The target is the anaerobic ribonucleoside-triphosphate reductase-activating protein, or possibly one domain of it, and the binder is a 66-residue minibinder.

Target sequence: MNYAEIKKFDIANAPKVCCTIFFSGCTHNCKGCFNKEVQNFNYGKEFSNEVMNYFISKASHKQIKNICILGGEPFQQEIDIMINFLERLKIEVKKPIWVWTGYLYEELLKDRNKNRLLKYIDVLIDGRFELDKKDLNLRFRGSSNQRIIDVQKSLKQNKIIEFLY

Starting binder sequence: SDNMTNEELIEFLKKEFEKLEKIPLTEEFLKFYYPGRGAPIPPLSESEKPFRVYKELFEEVVEQLQ

Folding the sequences together gives this model.
Amino acid sequence: MNYAEIKKFDIANAPKVCCTIFFSGCTHNCKGCFNKEVQNFNYGKEFSNEVMNYFISKASHKQIKNICILGGEPFQQEIDIMINFLERLKIEVKKPIWVWTGYLYEELLKDRNKNRLLKYIDVLIDGRFELDKKDLNLRFRGSSNQRIIDVQKSLKQNKIIEFLY
Amino acid sequence: SDNMTNEELIEFLKKEFEKLEKIPLTEEFLKFYYPGRGAPIPPLSESEKPFRVYKELFEEVVEQLQ
Repeated sequence: MNYAEIKKFDIANAPKVCCTIFFSGCTHNCKGCFNKEVQNFNYGKEFSNEVMNYFISKASHKQIKNICILGGEPFQQEIDIMINFLERLKIEVKKPIWVWTGYLYEELLKDRNKNRLLKYIDVLIDGRFELDKKDLNLRFRGSSNQRIIDVQKSLKQNKIIEFLY
Repeated sequence: SDNMTNEELIEFLKKEFEKLEKIPLTEEFLKFYYPGRGAPIPPLSESEKPFRVYKELFEEVVEQLQ
């Protein structure tokens, strides 16, 4: 699996100073997607163990408060590699993990493999961009149908709990 | 650098913000400011809204670092 970009001091995607990675590859085919290159799973560079170690090192710095995982579609990456990465982040970095997806939370719950990632995720921004609901004033998302979900509370309470930031 | 003080990080972020004030909506900025949102890059005539949001986020981060 490949990544398109790593940002060491990102303030745009989540609250506070974040360490951010953008994975490559997406099959959602959203109308008007701004970055068609990132839809290609072969775009960018290999997400090797060396790159994973580099990201973990940068994310561990004291000024970094959140970890952000975006890209094409994080839930369409190689599942065993993604599980290993998320597990290392929880053990070695111990900071909130924010993930963006074009799926709905409900869809992820029903998918046998994708569900396995949810236990590592603190905040999920779910849903596809919808042009008729575009709102350029929104923080952290592009259209008003997208939700900001507290994953661990939602799993515990068996209902969608909004993450308050 | 990797181990900045809060004051050094504030200065770094201020310099990045000053670059954006001159050209607030470059393709590179919007490519990674709106990642995963699937939104098309807005024309320059619509740039005030995303820049205002970014400015608010920048100000909040600087306040938290102080």

The site is formed mostly by loops. Binder helix 1 lies against target F9, I11 and Q63, helix 2 meets target K7, A12 and F34, and helix 3 runs from target K134 and L136 past R139 to I11. The binder loop joining helices 2 and 3 reaches target N13, F22, F129 and F140. All structures and binding outcomes here are computed rather than measured. Each mutant is compared with the parent sequence, the best design so far, and its edits are carried forward only if it improves on that parent.

## Y34W and V61Y

The Y34W/V61Y form of the binder is predicted to grip the target less tightly. In the parent sequence, Y34 grazes target F34 and L136, while V61 rests against target I11 and K16. Both replacements are larger and may crowd the interface, but the mutant cannot be placed reliably enough to tell.

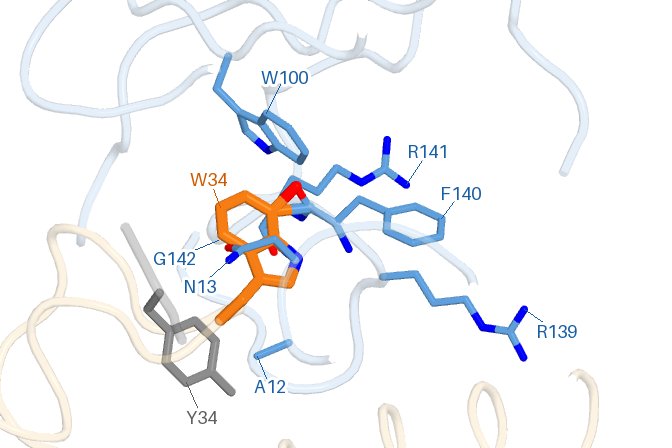
Y34W, with the old side chain in gray, the new one in orange, and target residues including W100, R139 and F140 in blue. In every panel, a dashed line is a polar contact in that particular model; the text counts only contacts that most of the models share.

## Y33W and Y54Q

Judged against the parent sequence, the Y33W/Y54Q mutant's predicted hold is far looser. Both tyrosines originally contact target A12, and binder Y54 also covers target I11. The mutant has no dependable pose, so disrupted packing over this nonpolar patch is only an inference.

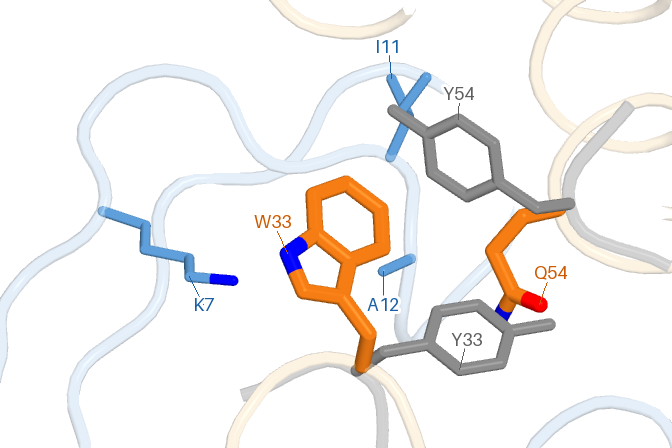
Y33W and Y54Q beside target K7, I11 and A12.

## I41L, P50W and L57D

With I41L, P50W and L57D, the binder is expected to bind much less tightly. In the parent sequence, I41 meets target F34, P50 meets target L136, and L57 lies against target A12, R139 and F140. Added bulk at position 50 or a partly buried charge at 57 could be responsible, but the new contacts are uncertain.

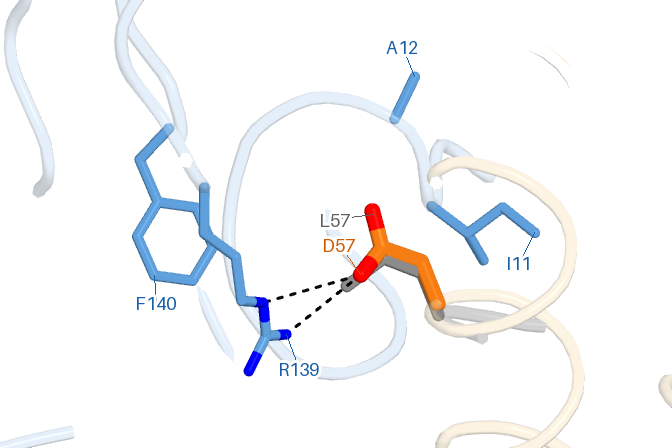
L57D with target I11, A12, R139 and F140.

## P35I, G38I and A39M

The P35I/G38I/A39M mutant loses predicted affinity. Binder M39 extends beyond alanine's contact with target F129 to reach F34, K134, L136 and G142. However, binder I35 only brushes the surface where proline fitted against target N13, F22 and L70, and binder I38 makes little contact. Binder K49 also leaves target L136, and these losses may outweigh the methionine's reach.

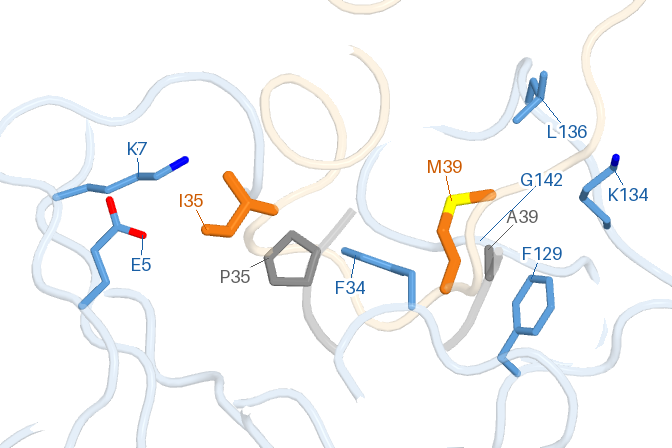
A39M and P35I among target E5, K7, F34, F129 and L136.

## G38M and E60Y

If G38M and E60Y are introduced, binding is predicted to weaken sharply. Binder G38 sits near target K31, G32, C33, F34 and F129, where a long side chain may lack room. Tyrosine also cannot reproduce the salt bridge from binder E60 to target R139. No trustworthy pose distinguishes these explanations.

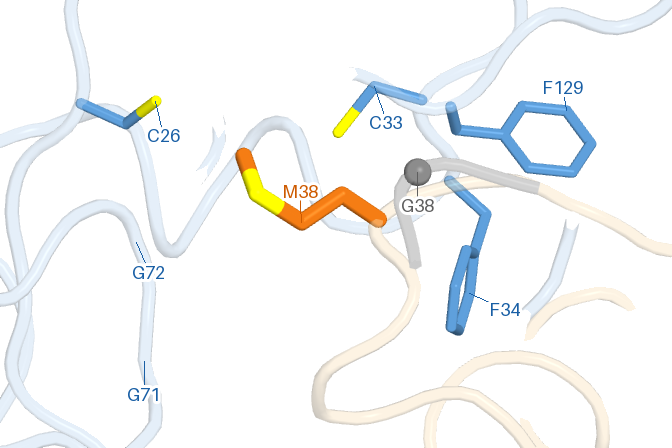
G38M with target C33, F34 and F129.

## L13K and Y34E

Should L13K and Y34E be adopted, the target is expected to be held far more weakly. Binder L13 originally lies on target I11, and binder Y34 skirts target F34 and L136. Charges beside these nonpolar groups are plausibly costly, although the mutant's placement is unresolved.

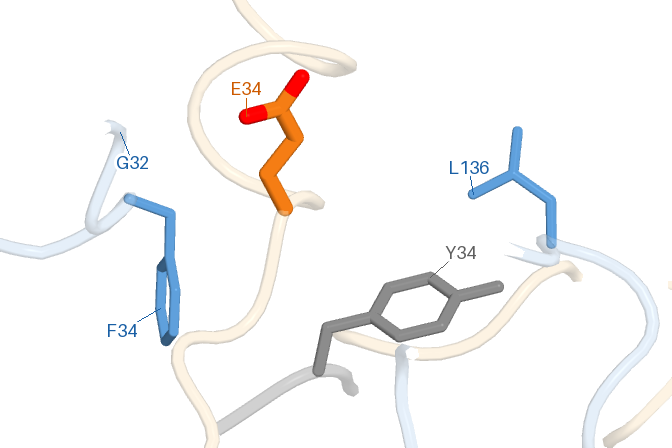
Y34E laid onto the earlier design's pose, near target G32, F34 and L136.

## R37L and V53Q

The R37L/V53Q form is modelled as gripping the target much less tightly. In the parent sequence, R37 lies along target F140, R141 and G142, and V53 against target N137 and R139. Leucine lacks arginine's reach and polar tip, while glutamine is longer and more polar than valine. Either could matter, as no clear pose emerges.

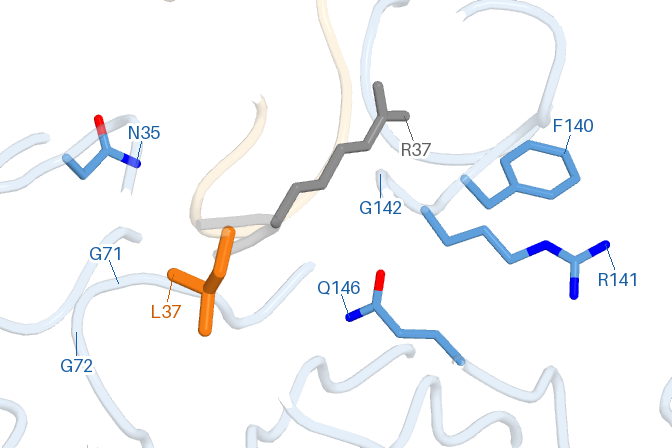
R37L with target F140, R141, G142 and Q146.

## D2E and Y34E

Relative to the parent sequence, the D2E/Y34E mutant's computed hold is far looser, and its pose is uncertain. Binder D2 forms a salt bridge with target K58 and touches H61, and glutamate preserves that charge. Suspicion therefore falls on Y34E, which recurs in a large loss but is not tested alone.

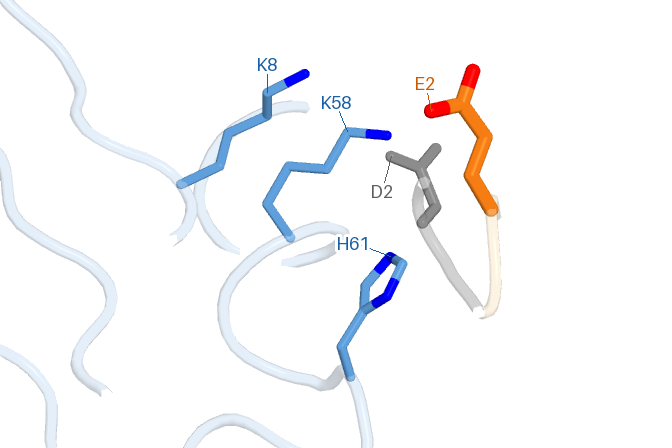
D2E near target K8, K58 and H61.

## R37M and E60G

With R37M and E60G, the binder is expected to bind far less tightly. Methionine removes the positive charge beside target F140, while glycine deletes the salt bridge to target R139 and may destabilize binder helix 3. Without a reliable model of the complex, both explanations are tentative.

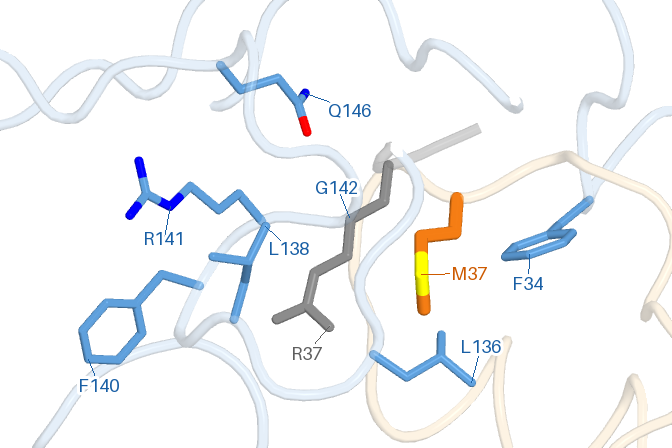
R37M with target L138, F140, R141 and G142.

## R37F and V53F

The R37F/V53F mutant suffers a large loss of predicted affinity. Rigid rings replace a flexible side chain beside target F140 and a compact one beside target N137 and R139. A poor steric fit is plausible, though the new contacts cannot be established.

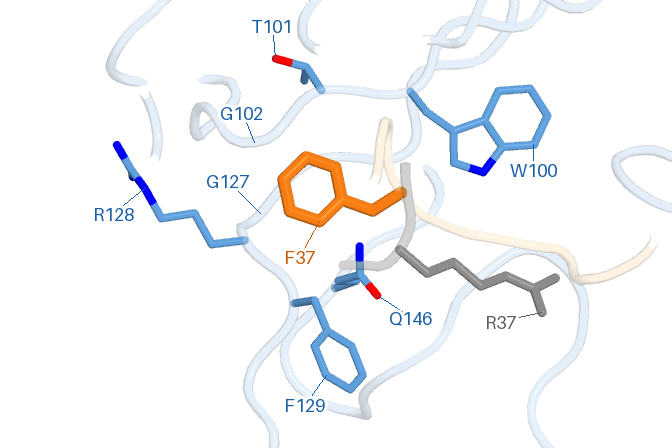
R37F with target W100, F129 and Q146.

## P35K and A39V

If P35K and A39V are introduced, binding is predicted to improve. Binder K35 keeps proline's contact with target F22 and adds a salt bridge to target E5, while binder V39 stays on target F129. Nearby, binder R37 gains a hydrogen bond to the backbone of target A12, and binder P40 meets target G32. Charge pairing and fuller packing may both contribute. Both edits enter the parent sequence.

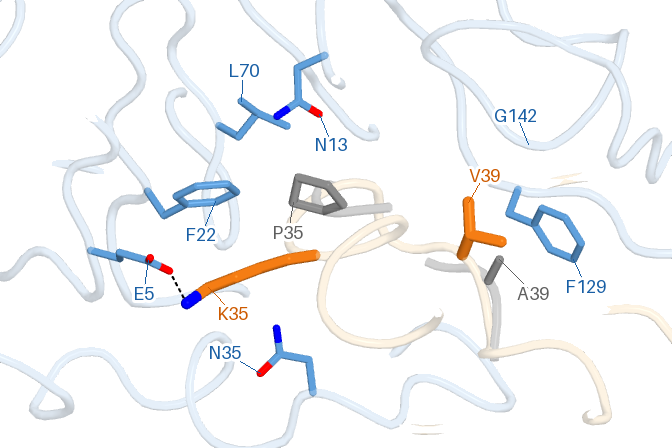
P35K and A39V with target E5, F22 and F129.

## F32S, G36A and E46A

Should F32S, G36A and E46A be adopted, the predicted hold on the target becomes much weaker. Binder F32 only grazes target K7, as binder G36 does target F22, L70 and G71, though glycine may permit a necessary loop shape. Binder E46 pairs with target K134 and touches L136, and alanine cannot keep that salt bridge. The mutant yields no credible pose.

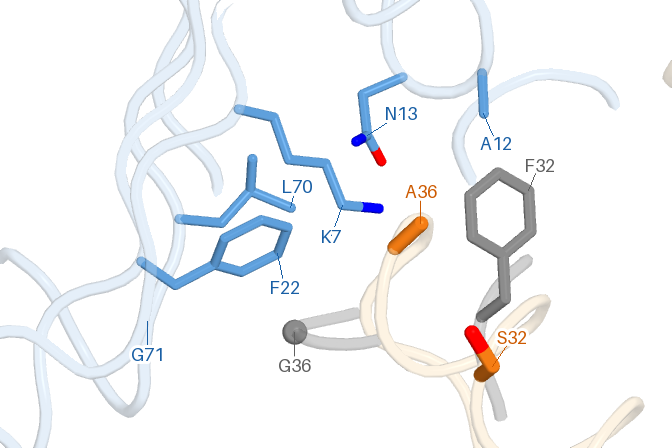
G36A and F32S laid onto the earlier design's pose, near target K7, F22, L70 and G71.

## K35Q, R37K and L57N

The K35Q/R37K/L57N form is predicted to grip the target about as tightly as its parent. Binder Q35 trades the salt bridge for hydrogen bonds to target E5 and K7. Binder K37 retains target N13 and F140, adding W100 but losing the bond to A12. Binder N57 replaces packing with hydrogen bonds to target R139 and the backbone of I11 and A14, while binder E56 loses its bridge to target R139. The exchanges appear to balance, and none is kept.

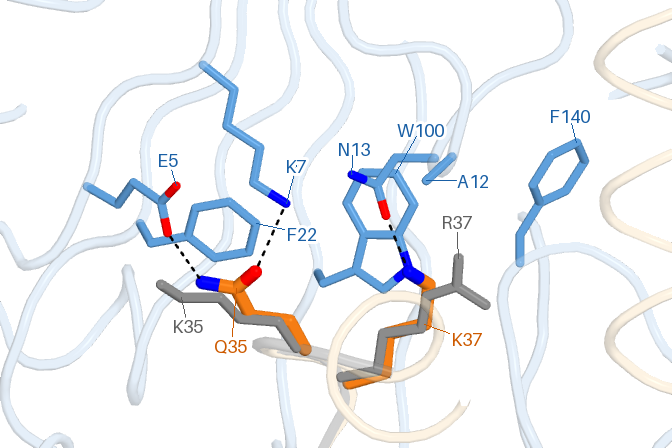
R37K and K35Q with target E5, K7, N13, W100 and F140.

## M4L and I41L

Judged against the parent sequence, the M4L/I41L mutant's modelled hold is firmer. Binder L4 preserves the contact with target F9 and the backbone hydrogen bond to target Q63. Binder L41 remains on target F34, which binder Y34 now also engages. Since the partners hardly change, better nonpolar fit is a reasonable inference. Both edits are carried forward.

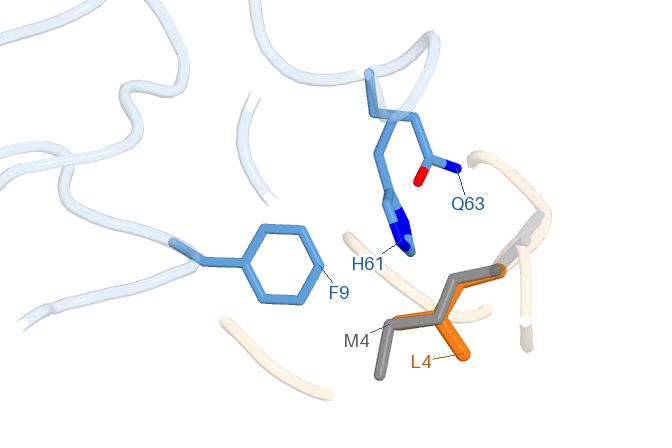
M4L beside target F9, H61 and Q63.

## L13A and V53A

With L13A and V53A, the binder is expected to bind much less tightly. Binder A13 scarcely reaches target I11, which leucine covered, and binder A53 loses valine's contacts with target N137 and R139. Contacts also shift elsewhere, but the simplest reading is that alanine leaves a gap at one or both positions.

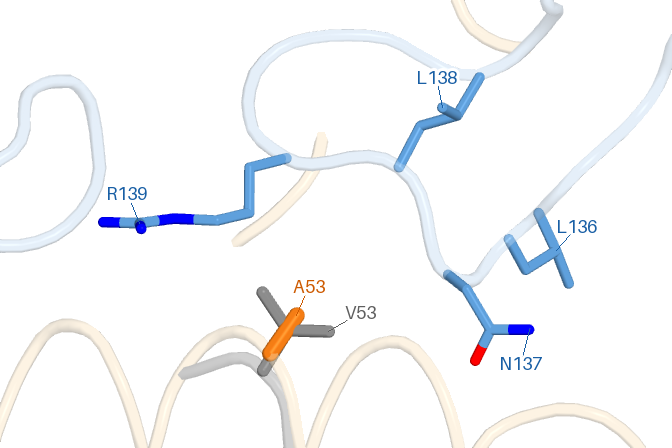
V53A with target L136, N137, L138 and R139.

## L57N and V61A

The L57N/V61A mutant roughly keeps its predicted affinity. Binder N57 again exchanges packing for hydrogen bonds to target R139 and the I11 backbone, and the salt bridge from binder E56 again disappears. Binder A61 retains target I11 but leaves K16, whose backbone now bonds to binder E60. Polar contacts seem to compensate for lost packing, and the parent sequence stands.

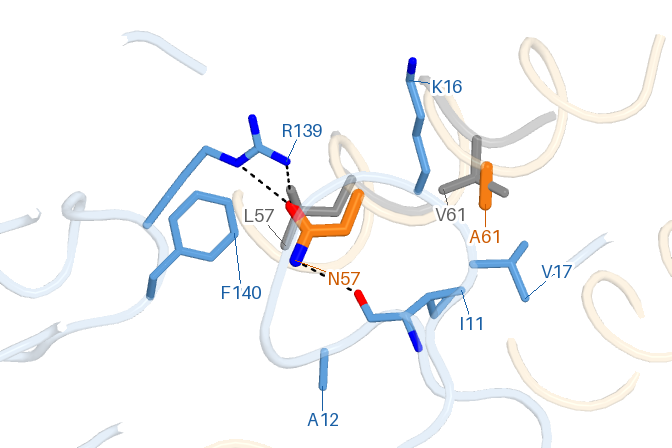
L57N and V61A with target I11, A12, K16 and R139.

## R37K and L57N

If R37K and L57N are introduced, binding is predicted to stay about the same. Binder K37 holds target N13 and F140 without arginine's bond to the A12 backbone. Binder N57 bonds to target R139 and the I11 backbone, while binder E56 once more loses its salt bridge. The pair appears tolerated but is not retained.

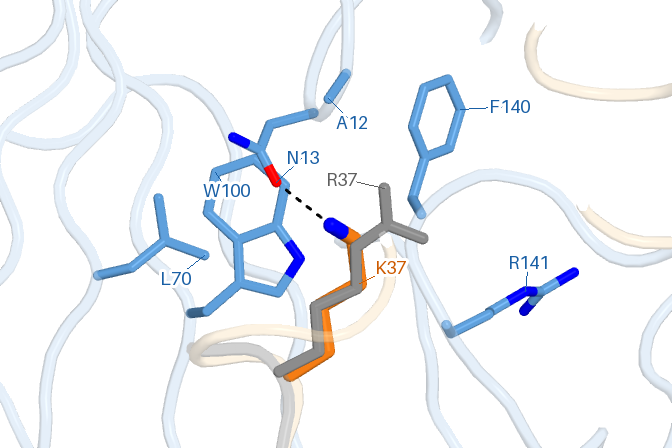
R37K with target A12, N13, W100 and F140.

## L4R and L41I

Should L4R and L41I be adopted, the target is expected to be held far more weakly. Binder R4 keeps the backbone bond to target Q63, but both it and binder F12 lose contact with target F9. Binder I41 only brushes target F34, and binder Y34 no longer rests against that ring. Isoleucine reached it in earlier designs, so the arginine may be the more disruptive edit, although neither is isolated.

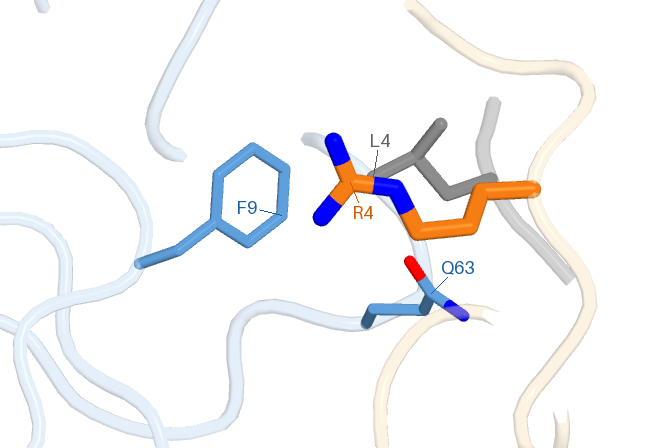
L4R beside target F9 and Q63.

## P24V, R37K and Q64L

The P24V/R37K/Q64L form is predicted to grip the target more tightly. Binder position 24 makes no consistent target contact before or after, and binder L64 lies against target K16 as glutamine did. Binder K37 keeps target N13 and F140 but loses the bond to A12. Packing of binder Y33 on target A12 and of binder K35 on target E5 also lapses. These contacts do not explain the gain. All three edits are kept.

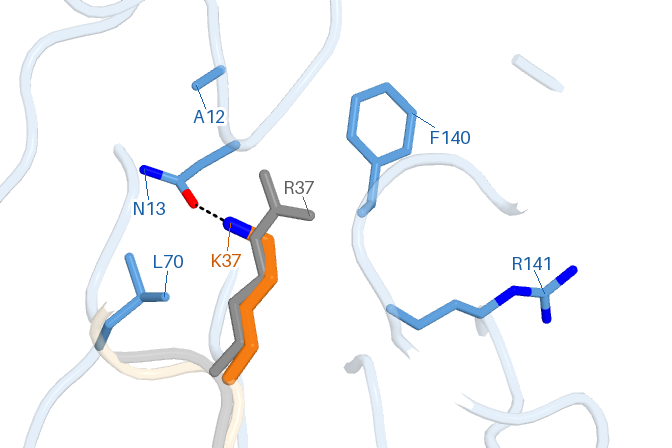
R37K with target A12, N13, L70, F140 and R141.

## What the target favors

The best design combines M4L, P24V, P35K, R37K, A39V, I41L and Q64L. It is predicted to bind far better than the starting design, and its interface is modelled with confidence.

Final binder sequence: SDNLTNEELIEFLKKEFEKLEKIVLTEEFLKFYYKGKGVPLPPLSESEKPFRVYKELFEEVVELLQ

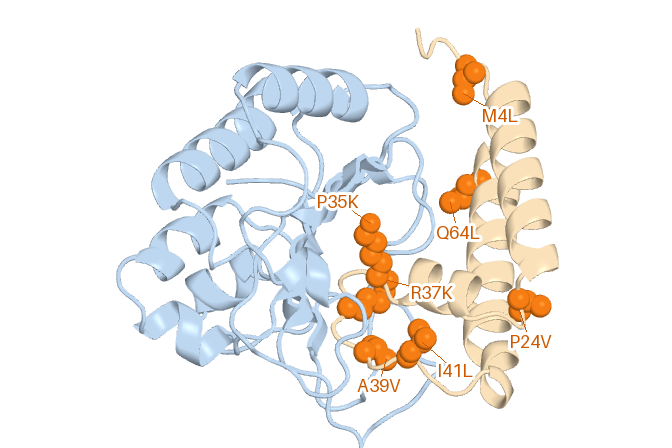
The final complex, with the target in pale blue, the binder in pale orange, and side chains that differ from the start as orange spheres.

Because every mutant combines edits, preferences at single positions remain inferences. The predictions favor nonpolar cover for the target's hydrophobic loop residues: binder L4, L9 and F12 on target F9, binder L13, Y54 and F58 on target I11, binder Y34 and L41 on target F34, and binder V39 on target F129. Valine appears to suit binder position 53, against target N137 and R139, since mutants carrying alanine, glutamine or phenylalanine there all fare far worse.

The binder's central loop favors long side chains that donate hydrogen bonds: lysine, or perhaps glutamine, at 35 for target E5, and lysine or arginine at 37 for target N13. On helix 3, the predictions favor keeping binder E46 and E60 opposite target K134 and R139, while position 57 accepts either leucine's packing or asparagine's hydrogen bonds. They disfavor charges at binder positions 4, 13 and 34, alanine at 13, aspartate at 57, hydrophobic replacements at 37, and bulky residues in place of G38.